Our starting design was a nanobody of 125 residues, set against a lipocalin-like domain-containing protein from Pseudomonadota.

The target sequence: MTLVGAWLVDETDELALARLGNVLLEFDESGGLRYTIREHDKRQIINLRYRVEGSTIVTDQPSAPQVERTQFSFAEDGVLTLAFGGIPYRFVRAPGS

The starting nanobody: QVQLQESGGGLVQAGGSLRLSCAASGRSLRFYSVGWFRQAPGKEREFVATISGRDGKTYYTDSVKGRFTISRDNAKNTVYLQMNSLKPDDTAVYYCAARLNPFSTRAGQESFDYWGQGTQVTVSS

Residues are numbered sequentially along each chain, without an antibody numbering scheme. All structures and outcomes were computed, so every statement about binding is a prediction from a modelled interface.

The nanobody's CDR3 lay across the target's strands. Its Leu100 rested on the target's Ile37, Gln44 and Ile46, its Pro102 on Tyr35 and Phe84, and its Phe103 among Leu33, Tyr35, Leu48, Thr59, Thr70 and Phe84. In CDR1, Phe31 leaned on the target's Arg19, Leu20, Gly21 and Ile37, while Tyr32 hydrogen-bonded to the target's Gln44. CDR2 met the target's Phe84 through Arg54.

Each variant was built on the best design so far, the reference, and compared with it.

## Variant 1: S104R

S104R, in CDR3, was predicted to improve binding. The serine had only grazed the target's Glu68. Arginine reached a target loop, lying along Ala64 and Gln66 and hydrogen-bonding to the Ala64 backbone and to Gln66. Its length and hydrogen-bond donors probably suited this polar edge, though CDR2 also gained hydrogen bonds. This variant became the reference.

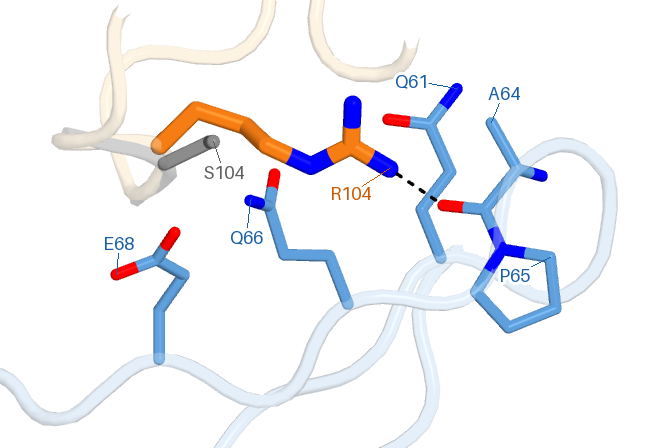
S104R near the target's Ala64, Gln66 and Glu68, with the old side chain gray, the new one orange and target residues blue. These views use one predicted model apiece and draw its polar contacts as dashes; the text goes by what most predictions agree on, which may be fewer bonds.

## Variant 2: F103I

F103I was predicted to impair binding severely. The CDR3 phenylalanine had filled a largely hydrophobic patch around the target's Leu33, Leu48 and Phe84, and with isoleucine the nanobody could not be placed reliably. A shorter, branched side chain presumably could not cover the same surface.

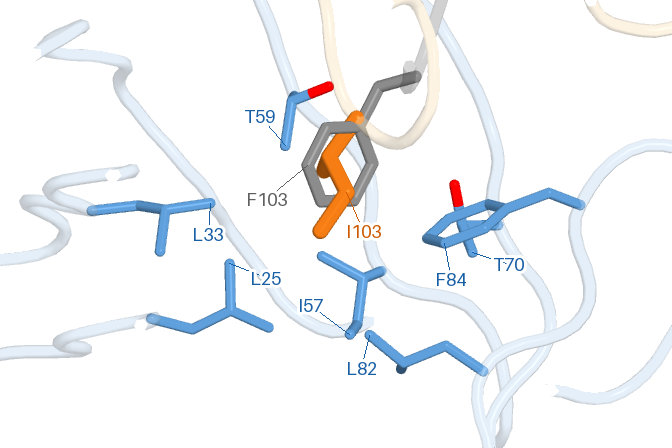
F103I among the target's Leu33, Thr59, Thr70 and Phe84.

## Variant 3: L100K

With L100K, the modelled interaction got much weaker. The CDR3 leucine had sat against the target's Ile37, Gln44 and Ile46, whereas the lysine variant found no dependable position. A long, charged side chain may fit poorly beside those isoleucines.

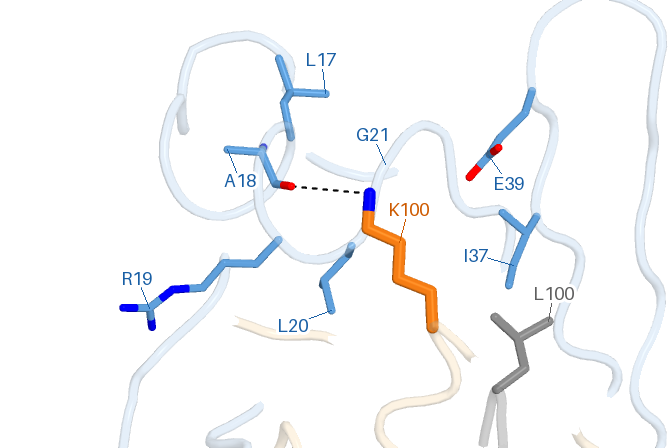
L100K with the target's Arg19, Leu20, Ile37 and Glu39.

## Variant 4: L100Y

L100Y was expected to reduce affinity sharply. Again no trustworthy complex emerged. Tyrosine is uncharged, so the two results together suggested limited room beside the target's Ile37 and Ile46.

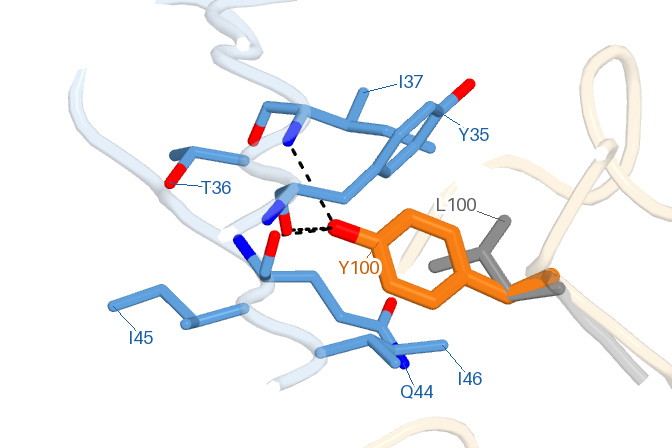
L100Y beside the target's Ile37, Gln44 and Ile46.

## Variant 5: S111L

S111L, later in CDR3, was predicted to weaken binding greatly. The serine had hydrogen-bonded to the target's Gln66, which a leucine side chain cannot do. The lost bond or the added bulk could have been responsible, but the new model was too uncertain to say.

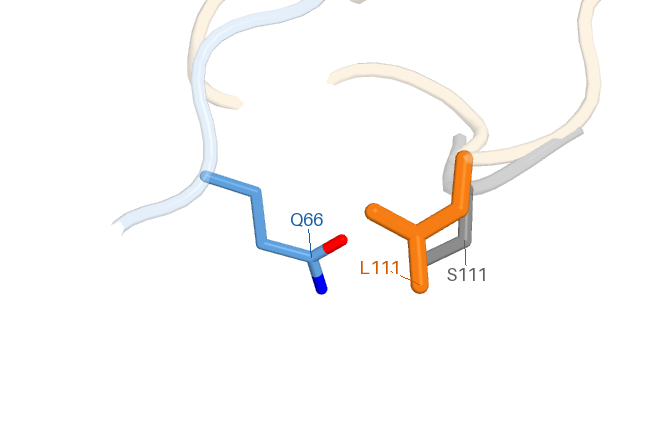
S111L near the target's Gln66, with the variant laid onto the earlier design's pose.

## Variant 6: S28T + G53S

The pair S28T + G53S was predicted to strengthen binding. In CDR1, Ser28 had lacked a steady partner, while Thr28 hydrogen-bonded to the target's Glu39 through both backbone and side chain. In CDR2, position 53 only brushed the target's Arg19, before and after. The nanobody also gained hydrogen bonds to the target's Lys42 and Gln44, and lost those to Arg19 and Gly85.

A hydroxyl suits a carboxylate, but neither replacement was tested alone, so the credit stayed with the pair. Both entered the reference.

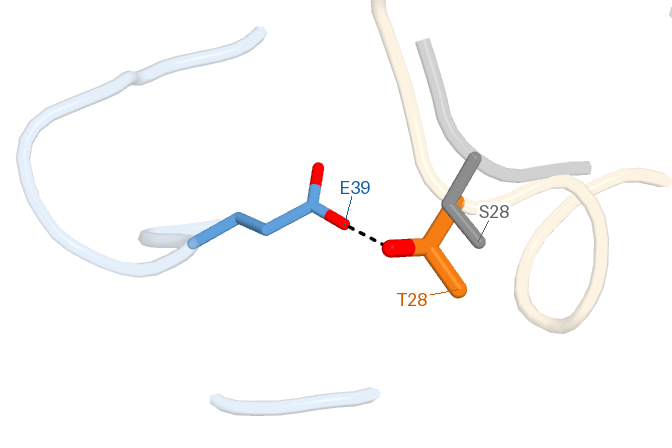
S28T next to the target's Glu39.

## Variant 7: R106S

R106S left predicted binding about the same. The CDR3 arginine had lain against the target's Gln66, while serine made only glancing contact with Gln66 and Glu68. The nanobody's Arg104 and Ser111 also lost their hydrogen bonds to Gln66, so that network apparently had some slack. The reference kept Arg106.

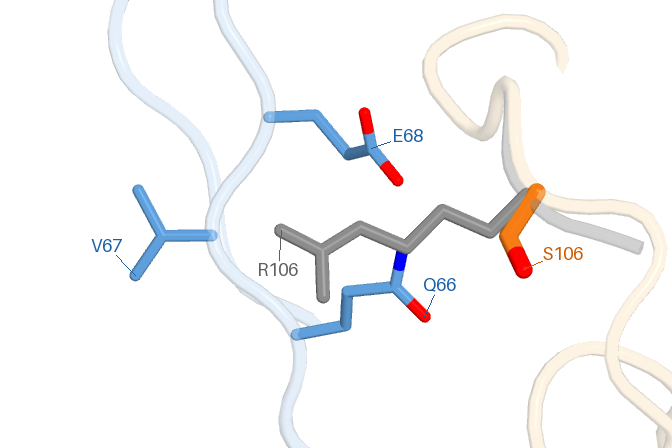
R106S alongside the target's Gln66, Val67 and Glu68.

## Variant 8: P102G + T105I

For P102G + T105I, both in CDR3, the modelled interaction got far weaker. Pro102 had rested on the target's Tyr35 and Phe84, and Thr105 had hydrogen-bonded to its Glu68. The variant had no reliable placement. Glycine removes a ring and loosens the loop, while isoleucine removes a hydroxyl, and either could have mattered.

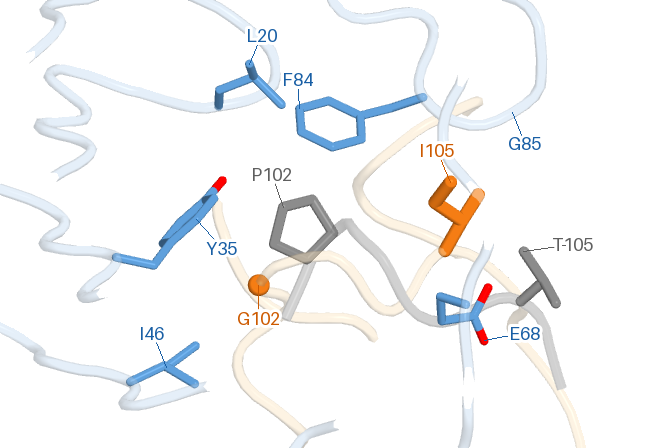
P102G + T105I with the target's Tyr35, Glu68 and Phe84.

## Variant 9: N101F

N101F was expected to reduce affinity substantially. This CDR3 asparagine had touched the target's Leu48 and hydrogen-bonded to its Gln61. Phenylalanine left the binding position unresolved, perhaps because a large ring without a polar group could not replace a compact amide.

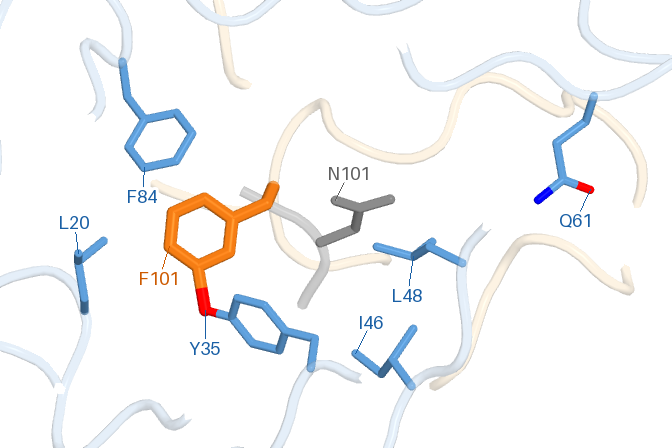
N101F near the target's Ile46, Leu48 and Gln61.

## Variant 10: F103M

F103M was predicted to weaken binding. Methionine kept contact with the target's Thr59 and Phe84 but gave up Leu33, Tyr35, Leu48 and Thr70. The nanobody's Thr28 also let go of the target's Glu39. Taken with the isoleucine result, this suggested that the patch favored a broad, flat ring over hydrophobicity alone.

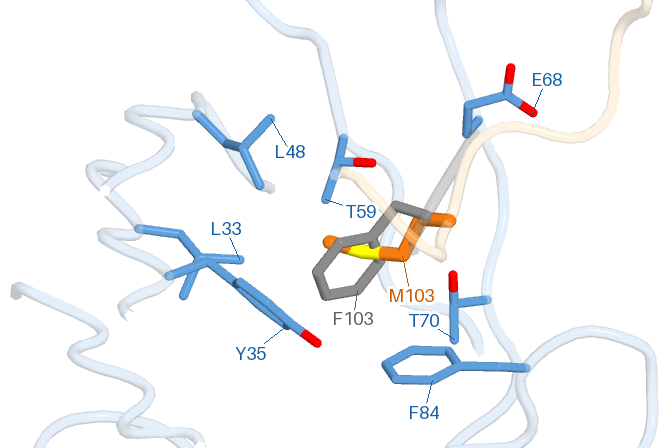
F103M among the target's Leu33, Tyr35, Leu48, Thr59 and Phe84.

## Variant 11: D55Q + L100I

Together, D55Q + L100I were predicted to impair binding. In CDR2, Asp55 had been only loosely engaged, whereas glutamine lay against the target's Gly85 and Ile87 and hydrogen-bonded to the Gly85 backbone. In CDR3, Ile100 held the target's Ile37 and Ile46 but lost Gln44. CDR1 also lost hydrogen bonds to the target's Glu39 and Lys42. The decline could not be assigned to either replacement.

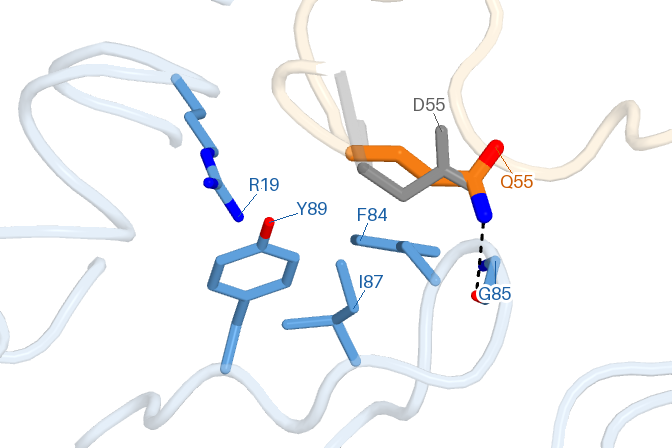
D55Q near the target's Arg19, Gly85 and Ile87.

## Variant 12: R54S + N101I

R54S + N101I was expected to reduce affinity drastically. Arg54 in CDR2 had met the target's Phe84 and made a backbone hydrogen bond to its Tyr89, while Asn101 in CDR3 had bonded to the target's Gln61. No credible complex remained. Losing that amide echoed N101F, although the serine may have contributed too.

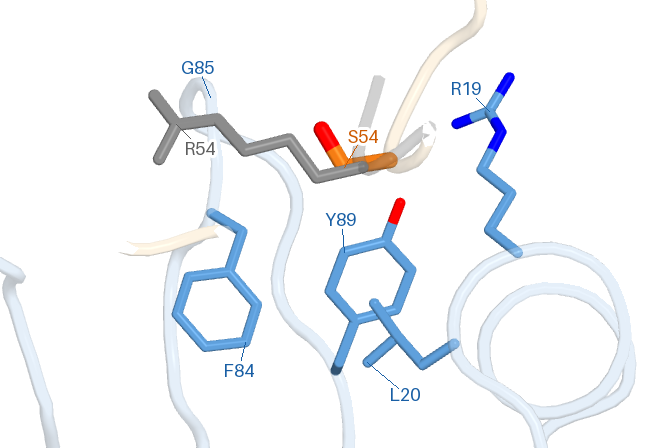
R54S near the target's Phe84 and Tyr89, with the variant laid onto the earlier design's pose.

## Variant 13: R54V

With R54V, the modelled interaction got much stronger. Valine kept both the contact with the target's Phe84 and the backbone hydrogen bond to Tyr89. Next door, the nanobody's Asp55 regained a backbone hydrogen bond to the target's Arg19, while CDR1 lost some of its own.

The contacts alone did not explain so large a gain. Plausibly, a compact nonpolar group suited Phe84 better than a long cation did, especially with the target's Arg19 nearby. Val54 joined the reference.

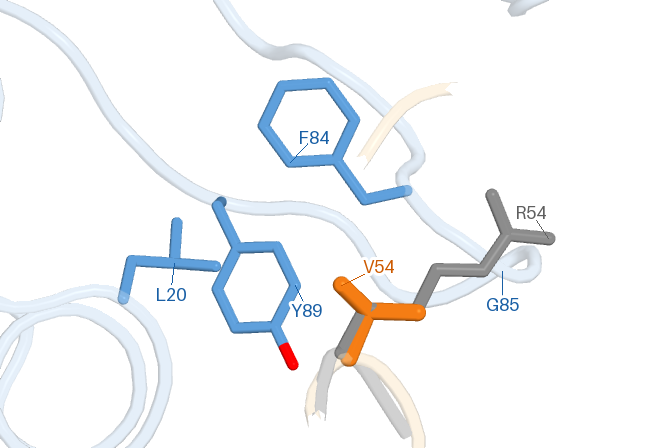
R54V beside the target's Leu20, Phe84 and Tyr89.

## Variant 14: D55H

D55H, in CDR2, was predicted to weaken binding. Histidine settled against the target's Gly85 and Ile87, and the backbone hydrogen bond to Arg19 disappeared. As with glutamine earlier, new contact there brought no net benefit. Aspartate's negative charge may have been useful near that arginine.

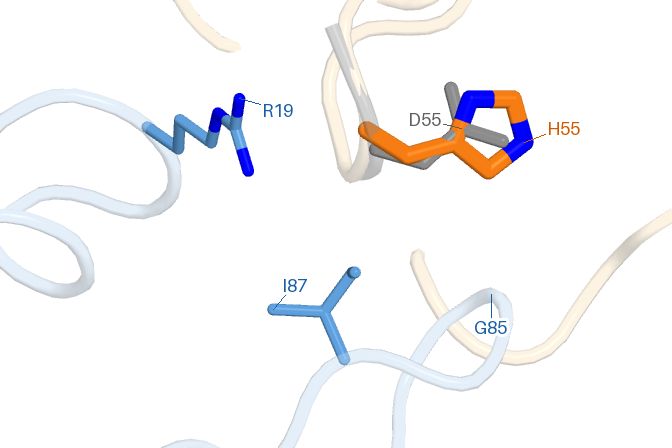
D55H near the target's Arg19, Gly85 and Ile87.

## Variant 15: R27S + L100S

Expected affinity was essentially unchanged by R27S + L100S. In CDR1, Arg27 had leaned on the target's Gln44, and Ser27 hydrogen-bonded to Gln44 and Glu39. The neighboring Thr28 gained bonds to Glu39 as well. In CDR3, Ser100 merely skimmed the surface that leucine had covered.

Gains in CDR1 may have offset a loss in CDR3, or position 100 may tolerate shrinking better than growing. Neither replacement was kept.

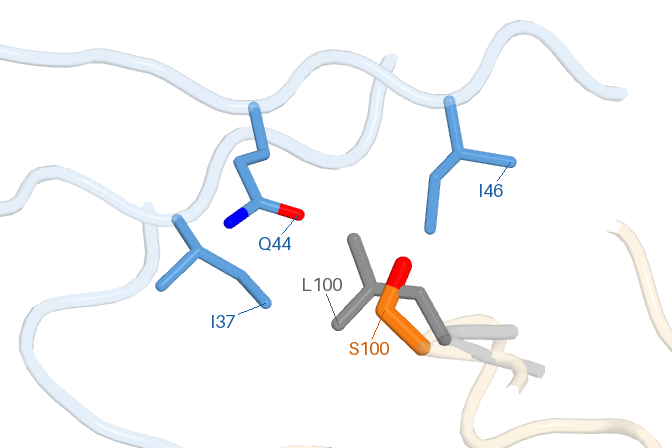
L100S facing the target's Ile37, Gln44 and Ile46.

## Variant 16: D55G

D55G was predicted to impair binding markedly. Glycine hardly engaged the target, and the backbone hydrogen bond to the target's Arg19 was lost. Since that bond came from the main chain, the aspartate may have helped by shaping CDR2 as well as by supplying charge.

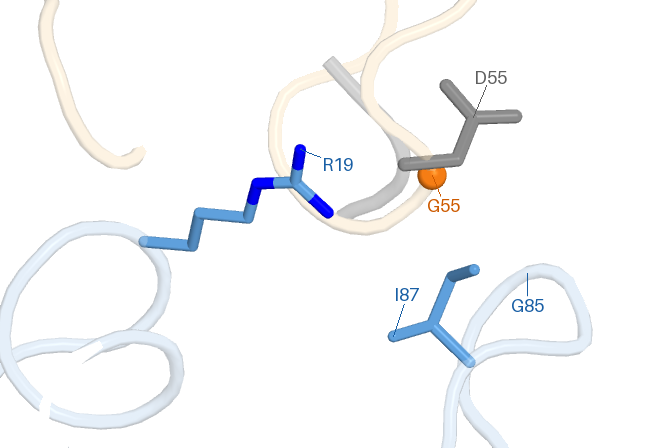
D55G with the target's Arg19, Gly85 and Ile87.

## Variant 17: D113L

The modelled interaction got far weaker with D113L. This aspartate, late in CDR3, had hydrogen-bonded to the target's Gln61, and the leucine variant could not be positioned with any certainty. As at position 101, removing a polar partner of Gln61 was a likely cause.

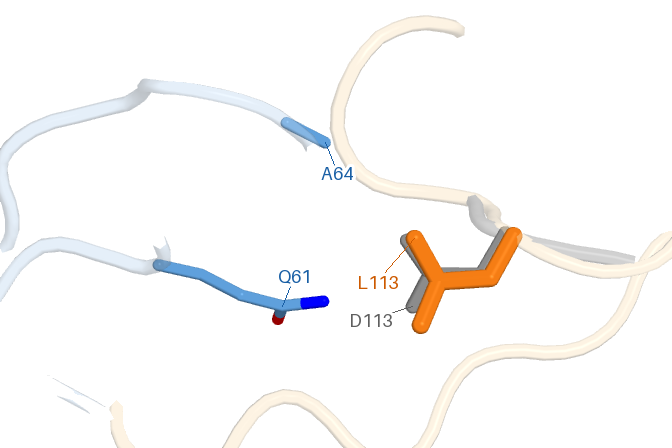
D113L near the target's Gln61 and Ala64, with the variant laid onto the earlier design's pose.

## Variant 18: V54R + S111N

V54R + S111N was expected to reduce affinity greatly. The restored CDR2 arginine kept valine's contacts with the target's Phe84 and Tyr89, and Asn111 in CDR3 still hydrogen-bonded to the target's Gln66. Those contacts offered no explanation, although others to the target's Arg19, Val67 and Glu68 were lost. Undoing R54V could account for much of the drop, leaving the asparagine's effect unknown.

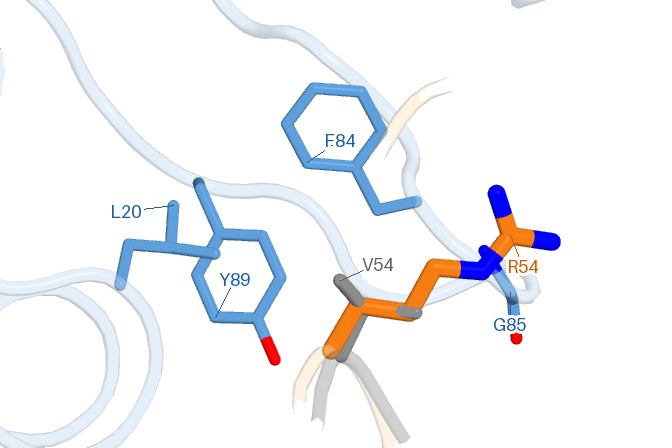
V54R beside the target's Leu20, Phe84 and Tyr89.

## Variant 19: F31Y

F31Y, in CDR1, was predicted to make little difference to binding. Tyrosine kept the contacts with the target's Arg19, Leu20, Gly21 and Ile37 but lost Glu39. The ring apparently did the work, and the hydroxyl offered no clear advantage. Phe31 stayed.

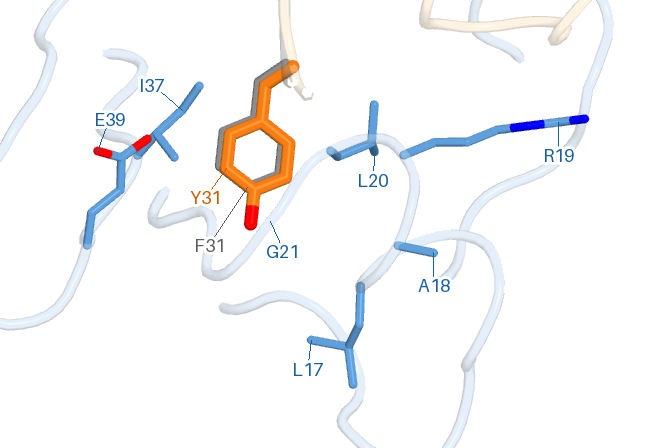
F31Y against the target's Arg19, Leu20, Gly21 and Ile37.

## What the predictions favor

The best design overall was variant 13, carrying S28T + G53S + R54V + S104R. It was predicted to bind far more strongly than the start, with a confidently modelled interface.

Its sequence: QVQLQESGGGLVQAGGSLRLSCAASGRTLRFYSVGWFRQAPGKEREFVATISSVDGKTYYTDSVKGRFTISRDNAKNTVYLQMNSLKPDDTAVYYCAARLNPFRTRAGQESFDYWGQGTQVTVSS

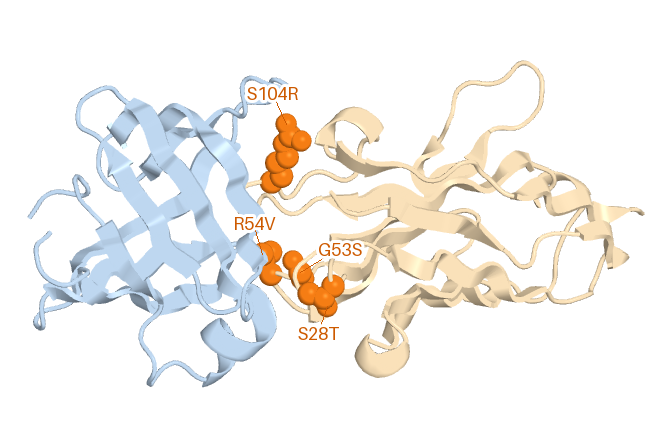
The final complex, with the target pale blue, the nanobody pale orange and side chains that differ from the start as orange spheres.

At the center, the predictions favored a phenylalanine at nanobody position 103, spread over the target's Leu33, Leu48, Thr59, Thr70 and Phe84. They favored compact, nonpolar valine at position 54, also against Phe84, with aspartate beside it at 55. Pro102 and Thr105 were worth keeping, though changed only together. At position 31, either phenylalanine or tyrosine served against the target's helix at Arg19 and Leu20.

Along the target's Gln61 to Glu68, the predictions favored polar side chains on the nanobody: Asn101 and Asp113 for Gln61, Ser111 for Gln66, and a long Arg104 reaching the Ala64 backbone. Position 106 was more forgiving, and Thr28 and Ser53 were supported only as a pair.

The nanobody changes to avoid, by these predictions, were hydrophobic replacements at 101, 111 or 113, lysine or tyrosine in place of Leu100, loss of the ring at 103, loss of the aspartate at 55, and a return to arginine at 54.